The target, a GNAT acetyltransferase domain-containing protein from Pseudomonadota: MIRRATADDLARVDLLIKAHPSALMDKGIDQLHEMLEAEDCEILIREDQGFAGFATLHMLYDQVWYLDNFAVDGPGQGQKLIRDMLAVVFDELGAHRLMCDVVFDNAAGMTAMRRAGFTFEGNMRQCWKRGGIWVDCHAFSMLAPEWQKIRG

The starting design, a 64-residue minibinder: RFEDDSIAFKQFRTLELAKRNGIVIRPGPYNLRRFAKYVTDEEVEEYAPYLTPEQAALLREARR

In silico complex, binder last:
Amino acid sequence: MIRRATADDLARVDLLIKAHPSALMDKGIDQLHEMLEAEDCEILIREDQGFAGFATLHMLYDQVWYLDNFAVDGPGQGQKLIRDMLAVVFDELGAHRLMCDVVFDNAAGMTAMRRAGFTFEGNMRQCWKRGGIWVDCHAFSMLAPEWQKIRG
Amino acid sequence: RFEDDSIAFKQFRTLELAKRNGIVIRPGPYNLRRFAKYVTDEEVEEYAPYLTPEQAALLREARR
């Protein structure tokens, strides 16, 4: 199941982000707290007999949202988190478009986005200076009509 | 730069596209607050035409 985070969740979210420095840009606990209080941000927690993962989201503008960070703790949780998060984004928050970026060497992330029904939009050349080296990211998106078809 | 502030960076890209395409957009207050940390008052006024009056006011307030 998926729920909104509370302040008590943020240490676990921060720890999981820091455990994936090659795939996830660090935000720090203070920024996570700010996002928790912001009306145009969402932090979602997946529970499956305890903490199983999280997603952070922000509204770029109007009905366009961005998936910032997403990670799970344990096998088989990824697609379930993505599906529940999509329902929040499109059905509850009323988004038209959800965007995300996957760093070029995160094959699991790219497979997860494609499997969930996201559309590849292009390669963002040298968009992140990771560890002193400029790396590419792959841009993905989903539109509200596409979600409606997926959910049935 | 925006360094490690990905929200500010994405807002910058979005505003640059709005400017190039001559459209007005309505970013959220938190996005504007993050963005404001990295721009000058002169740059704020360059983007203001591509924000609603409410959003332009929020961006100006966040600079103070």

The site spanned a target helix (Q31, E34, M35), strands carrying H58, Y61, Y66 and D68, and loops bearing D40 and D62. The binder met it with two helices and their connecting loop. Each mutant was compared with the working design, the best so far, initially the starting sequence. Nothing here was measured; all structures and outcomes were computed.

## P27R+N31D

Given P27R+N31D, the binder was predicted to bind far worse. N31, in its second helix, had hydrogen-bonded to target D40 and the M59 backbone, while loop residue P27 only grazed the target. No reliable pose emerged. An aspartate beside D40 may have been repelled, though the arginine could also have contributed.

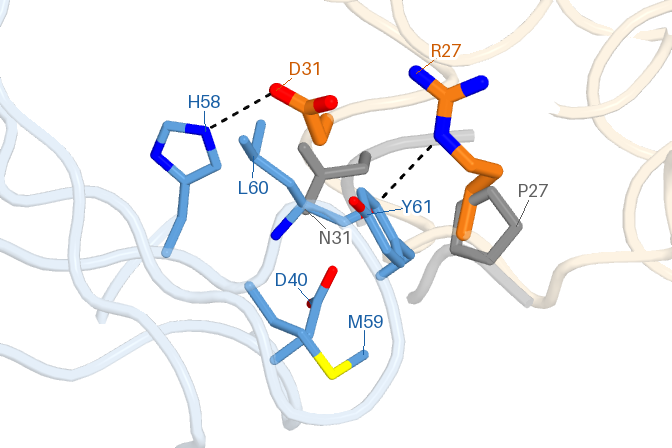
N31D and P27R near target D40 and H58 to Y61, with old side chains gray, new ones orange and target residues blue. Throughout, dashed lines are the polar contacts of just the one model drawn; only those that persist from model to model count as bonds in the text.

## I7R+I25N

With I7R+I25N in place, predicted binding was far weaker. Binder I7, in the first helix, had packed on target M35 and H58, and loop residue I25 on target Y61. Polar replacements probably suited these hydrophobic contacts poorly, although the mutant could not be placed with confidence.

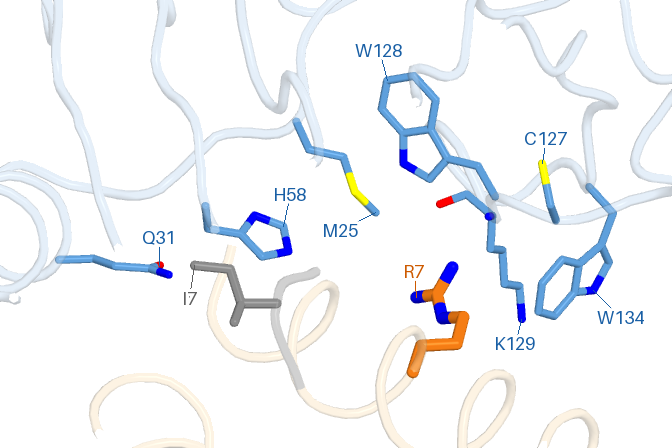
I7R, laid onto the earlier design's pose, near target M25, Q31, H58 and W128.

## G28D+R34K

G28D+R34K lowered the predicted affinity. The binder's loop glycine lay close to target D40, where an acid might be unwelcome. Binder R34 had packed on target Q31 and formed a salt bridge with E34; lysine kept the charge with less reach. The pose was too uncertain to support either explanation.

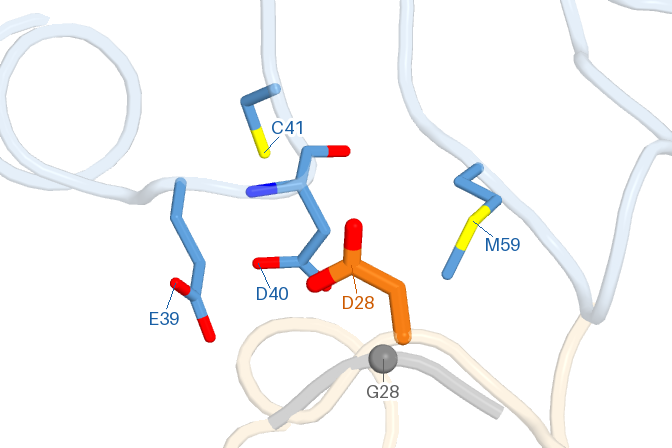
G28D, laid onto the earlier design's pose, near target E39, D40, C41 and M59.

## R13M+Y30A

A binder given R13M+Y30A was expected to bind worse, and its position was unresolved. Binder Y30, in the second helix, had packed against target E34, M35, A38 and C41 and hydrogen-bonded to E34, which alanine's methyl group could hardly reproduce. Methionine likewise could not replace the hydrogen bond from binder R13 to target Y66.

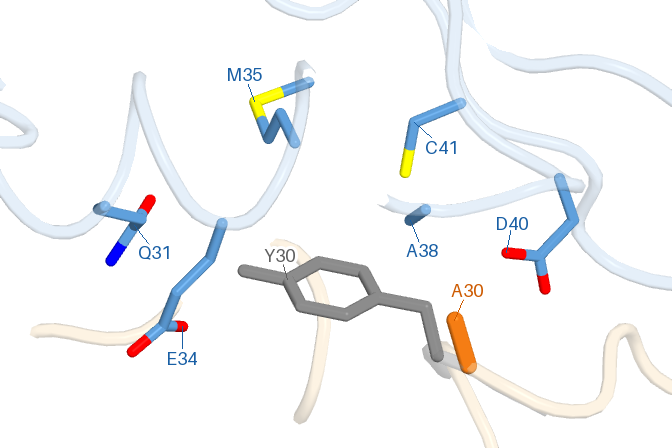
Y30A among target E34, M35, A38 and C41.

## R26Y+R34L

With R26Y+R34L, modelled binding weakened and no dependable pose remained. Leucine could not maintain the salt bridge from binder R34 to target E34. Binder R26 had bonded to target D62 through its backbone, so the effect of a tyrosine there was less clear.

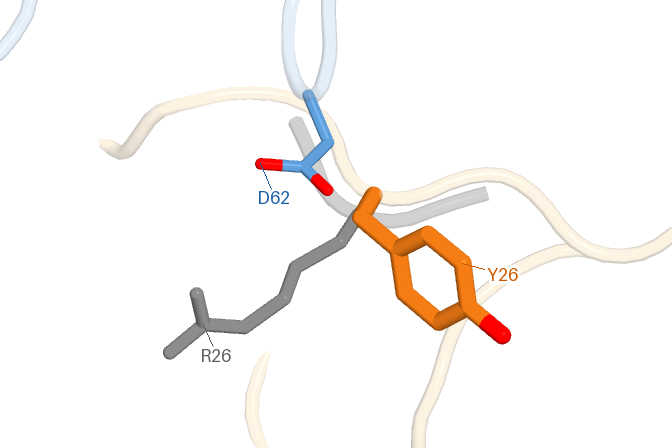
R26Y beside target D62.

## K10R+I25M

Relative to the working design, K10R+I25M reduced the computed affinity. Binder K10, in the first helix, had packed on target Y66 and paired with D68, while binder I25 rested on target Y61. The substitutions preserved charge and hydrophobicity respectively, so shape may have mattered, but there was no trustworthy pose to examine.

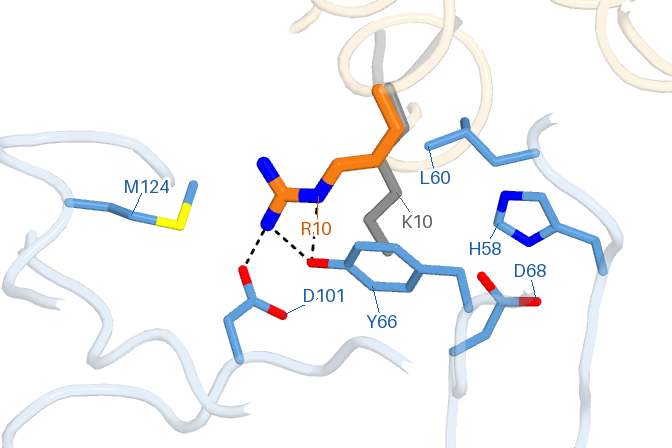
K10R near target Y66, D68 and D101.

## I7F+Y30R

Given I7F+Y30R, the binder was expected to bind far worse, with no clear placement. Phenylalanine may have crowded target M35 and H58. Arginine at binder position 30 offered a charge complementary to target E34, but lacked the ring that had packed on M35, A38 and C41.

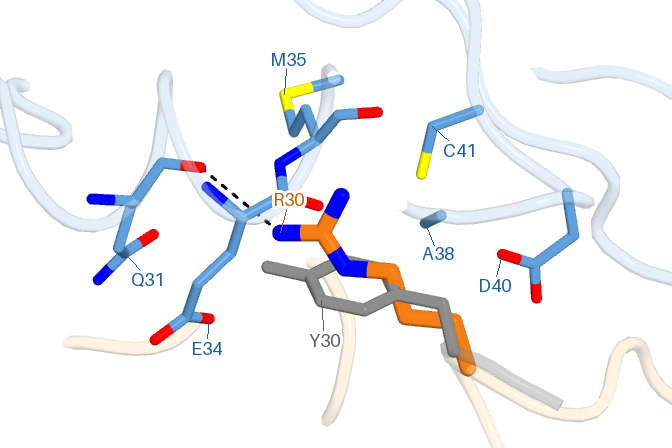
Y30R among target E34, M35, A38 and D40.

## Q11E+R33M

With Q11E+R33M in place, predicted binding was weaker. Before and after, binder position 11 only brushed target L60 and position 33 target E34, while binder N31 gained a hydrogen bond to target H58. These contacts did not explain the decline; added net negative charge near an acidic site was one possibility.

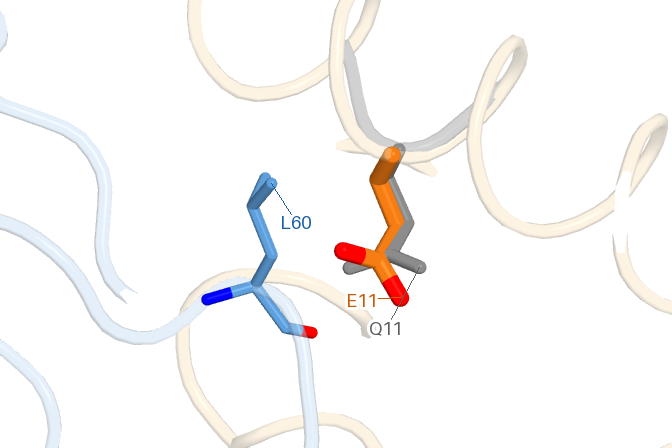
Q11E beside target L60.

## I7V+R34A

I7V+R34A lowered the modelled affinity and left the pose uncertain. Both substitutions shortened binder side chains. Valine presumably reached less far toward target M35 and H58, and alanine could neither cover target Q31 nor pair with E34.

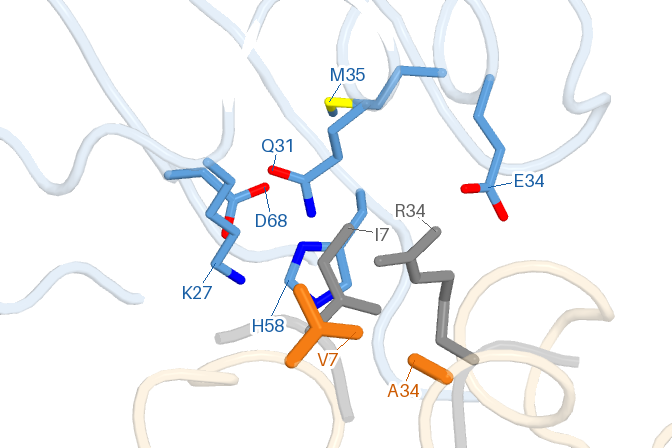
I7V and R34A near target Q31, E34, M35 and H58.

## P27V+G28N

A binder carrying P27V+G28N was predicted to bind worse, without a convincing pose. Both loop residues had made only marginal contact around target M59 and L60. Because proline restricts a backbone and glycine permits unusual turns, replacing them may have reshaped the loop.

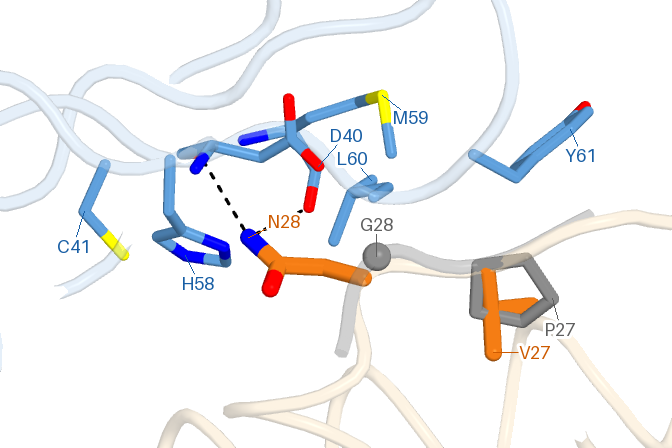
G28N and P27V near target D40, M59, L60 and Y61.

## K10I+I25W

With K10I+I25W, computed binding was far weaker and the complex poorly defined. Isoleucine removed the binder's charge opposite target D68 and set a branched side chain by Y66. Tryptophan may have been too bulky against target Y61. The two effects could not be separated.

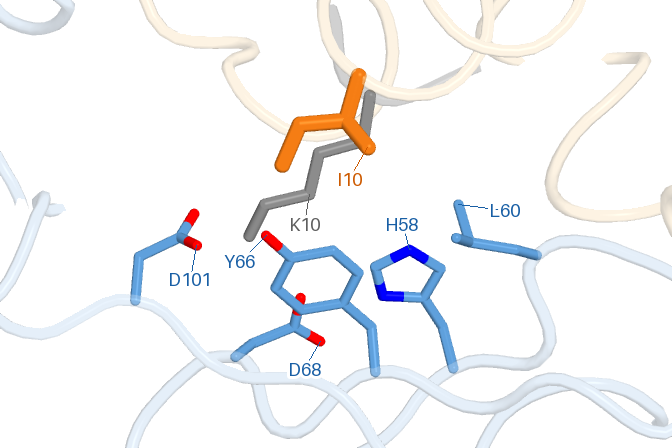
K10I, laid onto the earlier design's pose, near target Y66, D68 and D101.

## R26N+P29M

R26N+P29M sharply reduced the predicted affinity. Binder P29 had packed on target D40 at the start of the second helix, and R26 had made backbone bonds to target D62. Asparagine could in principle keep those bonds, so a change in local conformation seemed possible, although no reliable pose showed one.

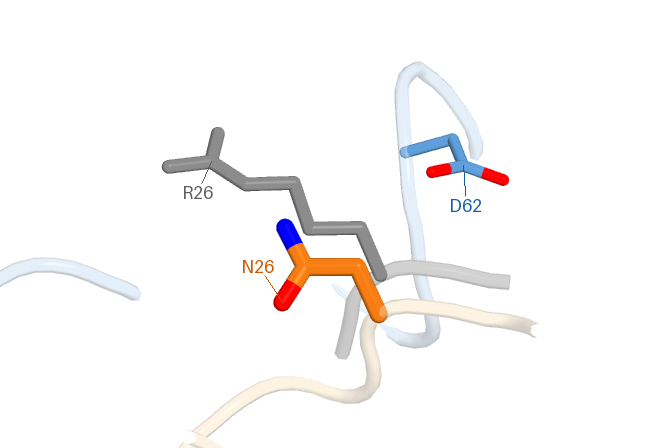
R26N beside target D62.

## D4F+Y30I

Given D4F+Y30I, the binder was expected to bind worse and could not be firmly located. Binder D4, in the N-terminal loop, had scarcely reached target D26. Isoleucine kept position 30 hydrophobic but lacked tyrosine's flat ring and its capacity to hydrogen-bond to target E34.

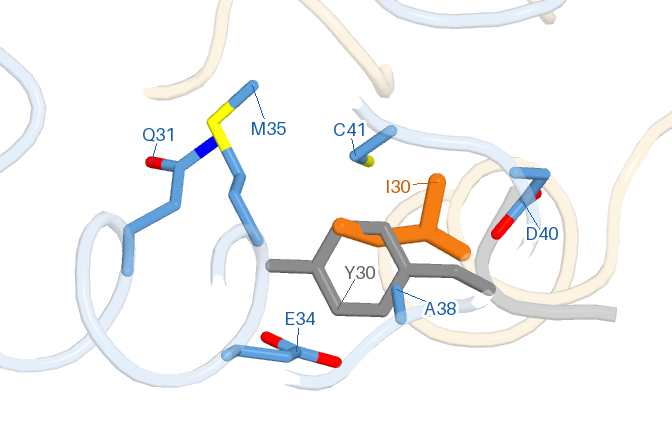
Y30I among target E34, M35, A38 and C41.

## Q11M+Y30K

With Q11M+Y30K in place, predicted binding was far weaker, and the pose was ambiguous. Binder Q11 had made little contact with target L60, so the larger loss probably lay at position 30, where a flexible, charged lysine replaced the ring against target M35, A38 and C41.

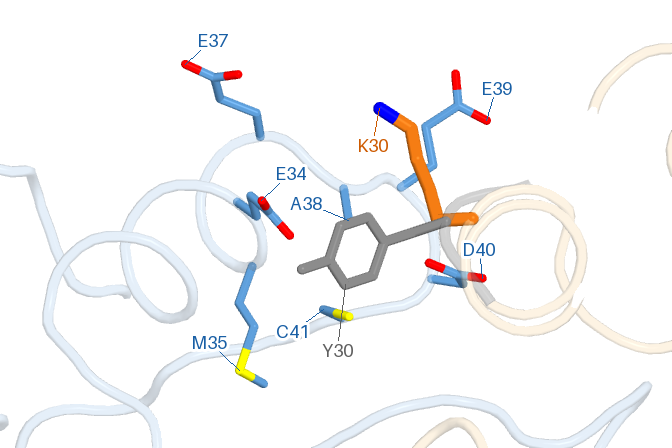
Y30K near target E34, M35, A38 and D40.

## R13Q+Y30N

R13Q+Y30N greatly lowered the computed affinity, leaving no credible pose. Glutamine shortened the binder side chain that had bonded to target Y66. Asparagine, though able to form hydrogen bonds, was probably too small to span the target surface that binder Y30 had covered.

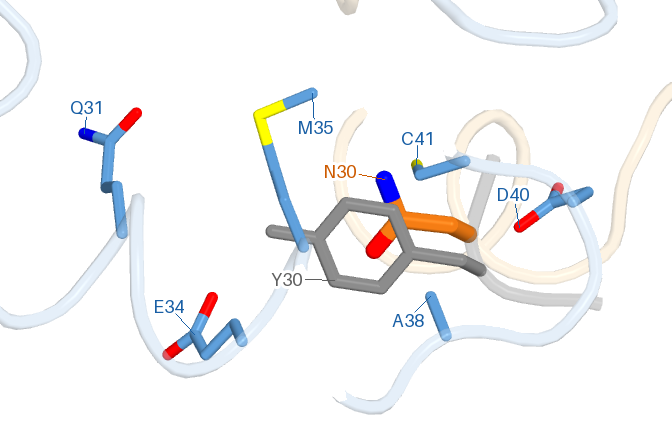
Y30N among target E34, M35, A38 and C41.

## K10F+R13Q

A binder given K10F+R13Q was predicted to bind about as well as the working design. Binder F10 lost the salt bridge to target D68 but packed on Y66 and M124. Binder Q13 made no steady contact, while binder E3 gained packing on target W134. New packing may have offset the lost polar bonds. The tolerance of R13Q here also pointed to Y30N in the preceding mutant.

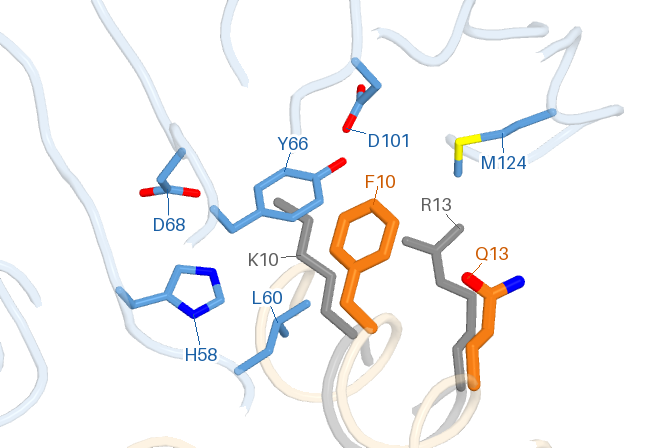
K10F and R13Q near target Y66, D68 and M124.

## D4N+K10H

With D4N+K10H, modelled binding improved. Binder H10 packed on target Y66 without the salt bridge, and binder S6 now hydrogen-bonded to target D68. Binder N4 lightly touched target M25, D26 and Q31, while binder E3 and R13 gained packing on target K129 and M124 respectively. A compact ring may have suited Y66, and removing an acid may have eased repulsion from D26. The pair was carried forward in the working design.

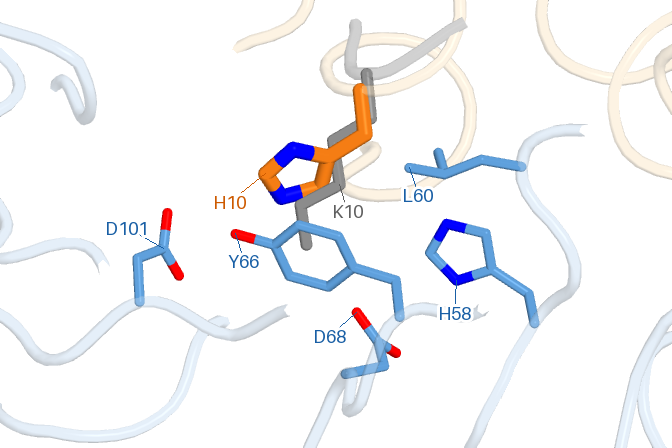
K10H near target Y66, D68 and D101.

## S6M+T52V

Relative to the new working design, S6M+T52V lowered the predicted affinity. Binder position 6 traded hydrogen bonds to target K27 and D68 for packing on M25; position 52 had no steady contact either way. Binder N4, H10 and G28 gained hydrogen bonds to target K129, D101 and L60 respectively. These gains were apparently outweighed by losses, which included binder E3 against target K129, I7 against M35, and the N31 backbone bond to D40.

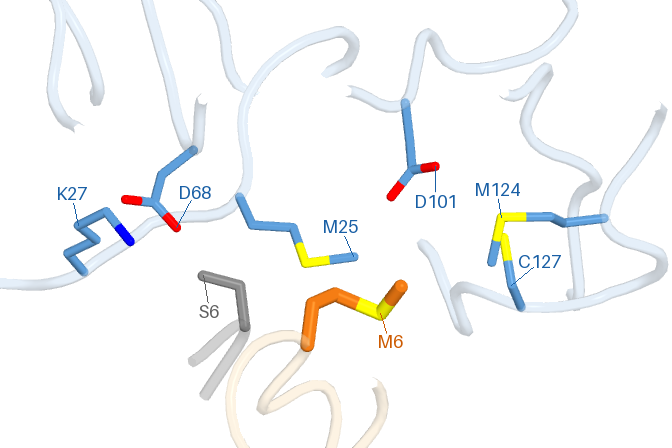
S6M near target M25, K27 and D68.

## L17R+N31A

Given L17R+N31A, the binder was predicted to bind far better. Binder position 17, in the first helix, had no steady target contact before or after. Binder A31 gave up asparagine's hydrogen bonds to target D40 and M59, and binder S6 lost its bond to target D68. In exchange, binder H10 bonded to target D101, and binder G28 paired backbone to backbone with target L60.

The smaller alanine may have let the loop settle against the target strand, and arginine may have complemented the site's overall charge. Neither was tested alone, and the same new bonds had appeared with S6M+T52V, so contacts explained the gain only partly. Both substitutions were kept.

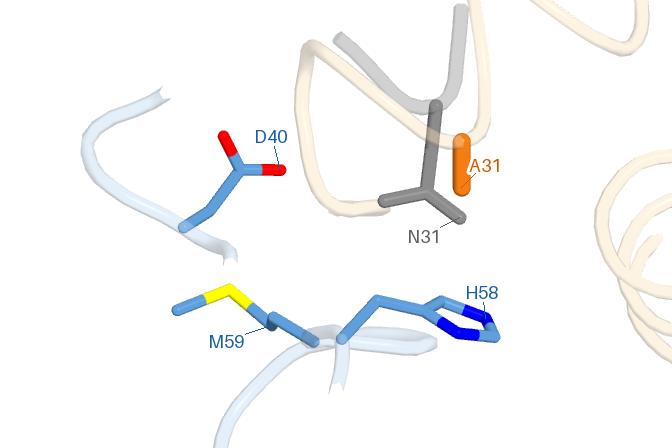
N31A beside target D40, H58 and M59.

## The final design and its interface

The best design carried D4N+K10H+L17R+N31A and was predicted to bind far better than the start, with a confidently modelled interface.

Its sequence: RFENDSIAFHQFRTLERAKRNGIVIRPGPYALRRFAKYVTDEEVEEYAPYLTPEQAALLREARR

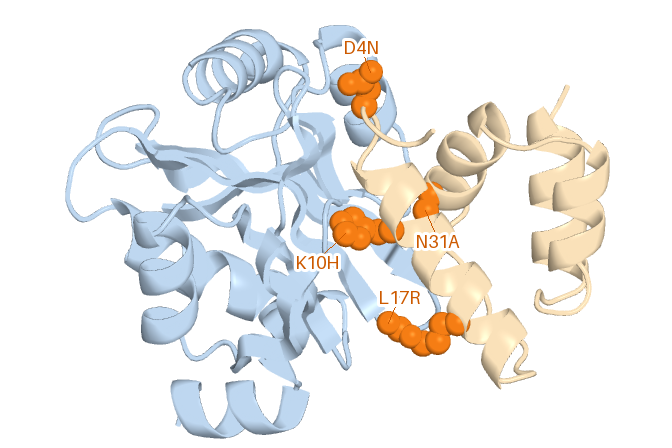
The whole final complex, with the target pale blue, the binder pale orange and side chains that differ from the start as orange spheres.

The predictions favored a tyrosine at binder position 30, packed on target M35, A38 and C41 and bonded to E34, with an arginine at position 34 also pairing with E34. They favored medium-sized hydrophobic residues at binder positions 7 and 25, against target M35 and H58 and against Y61 respectively. At position 10, a ring against target Y66 and M124 served in place of a salt bridge, with histidine also bonding to D101. The binder loop from R26 to P29 was best left intact, its backbone paired with target D62 and L60, alongside a small, neutral residue at position 31.

Changes to avoid, by the same predictions, were replacing binder Y30 or R34, altering I7 or I25, disturbing the loop's prolines and glycine, and placing acids near target D40. Because every substitution was tested in a pair, these preferences remained inferences, best supported where several mutants agreed, as at position 30.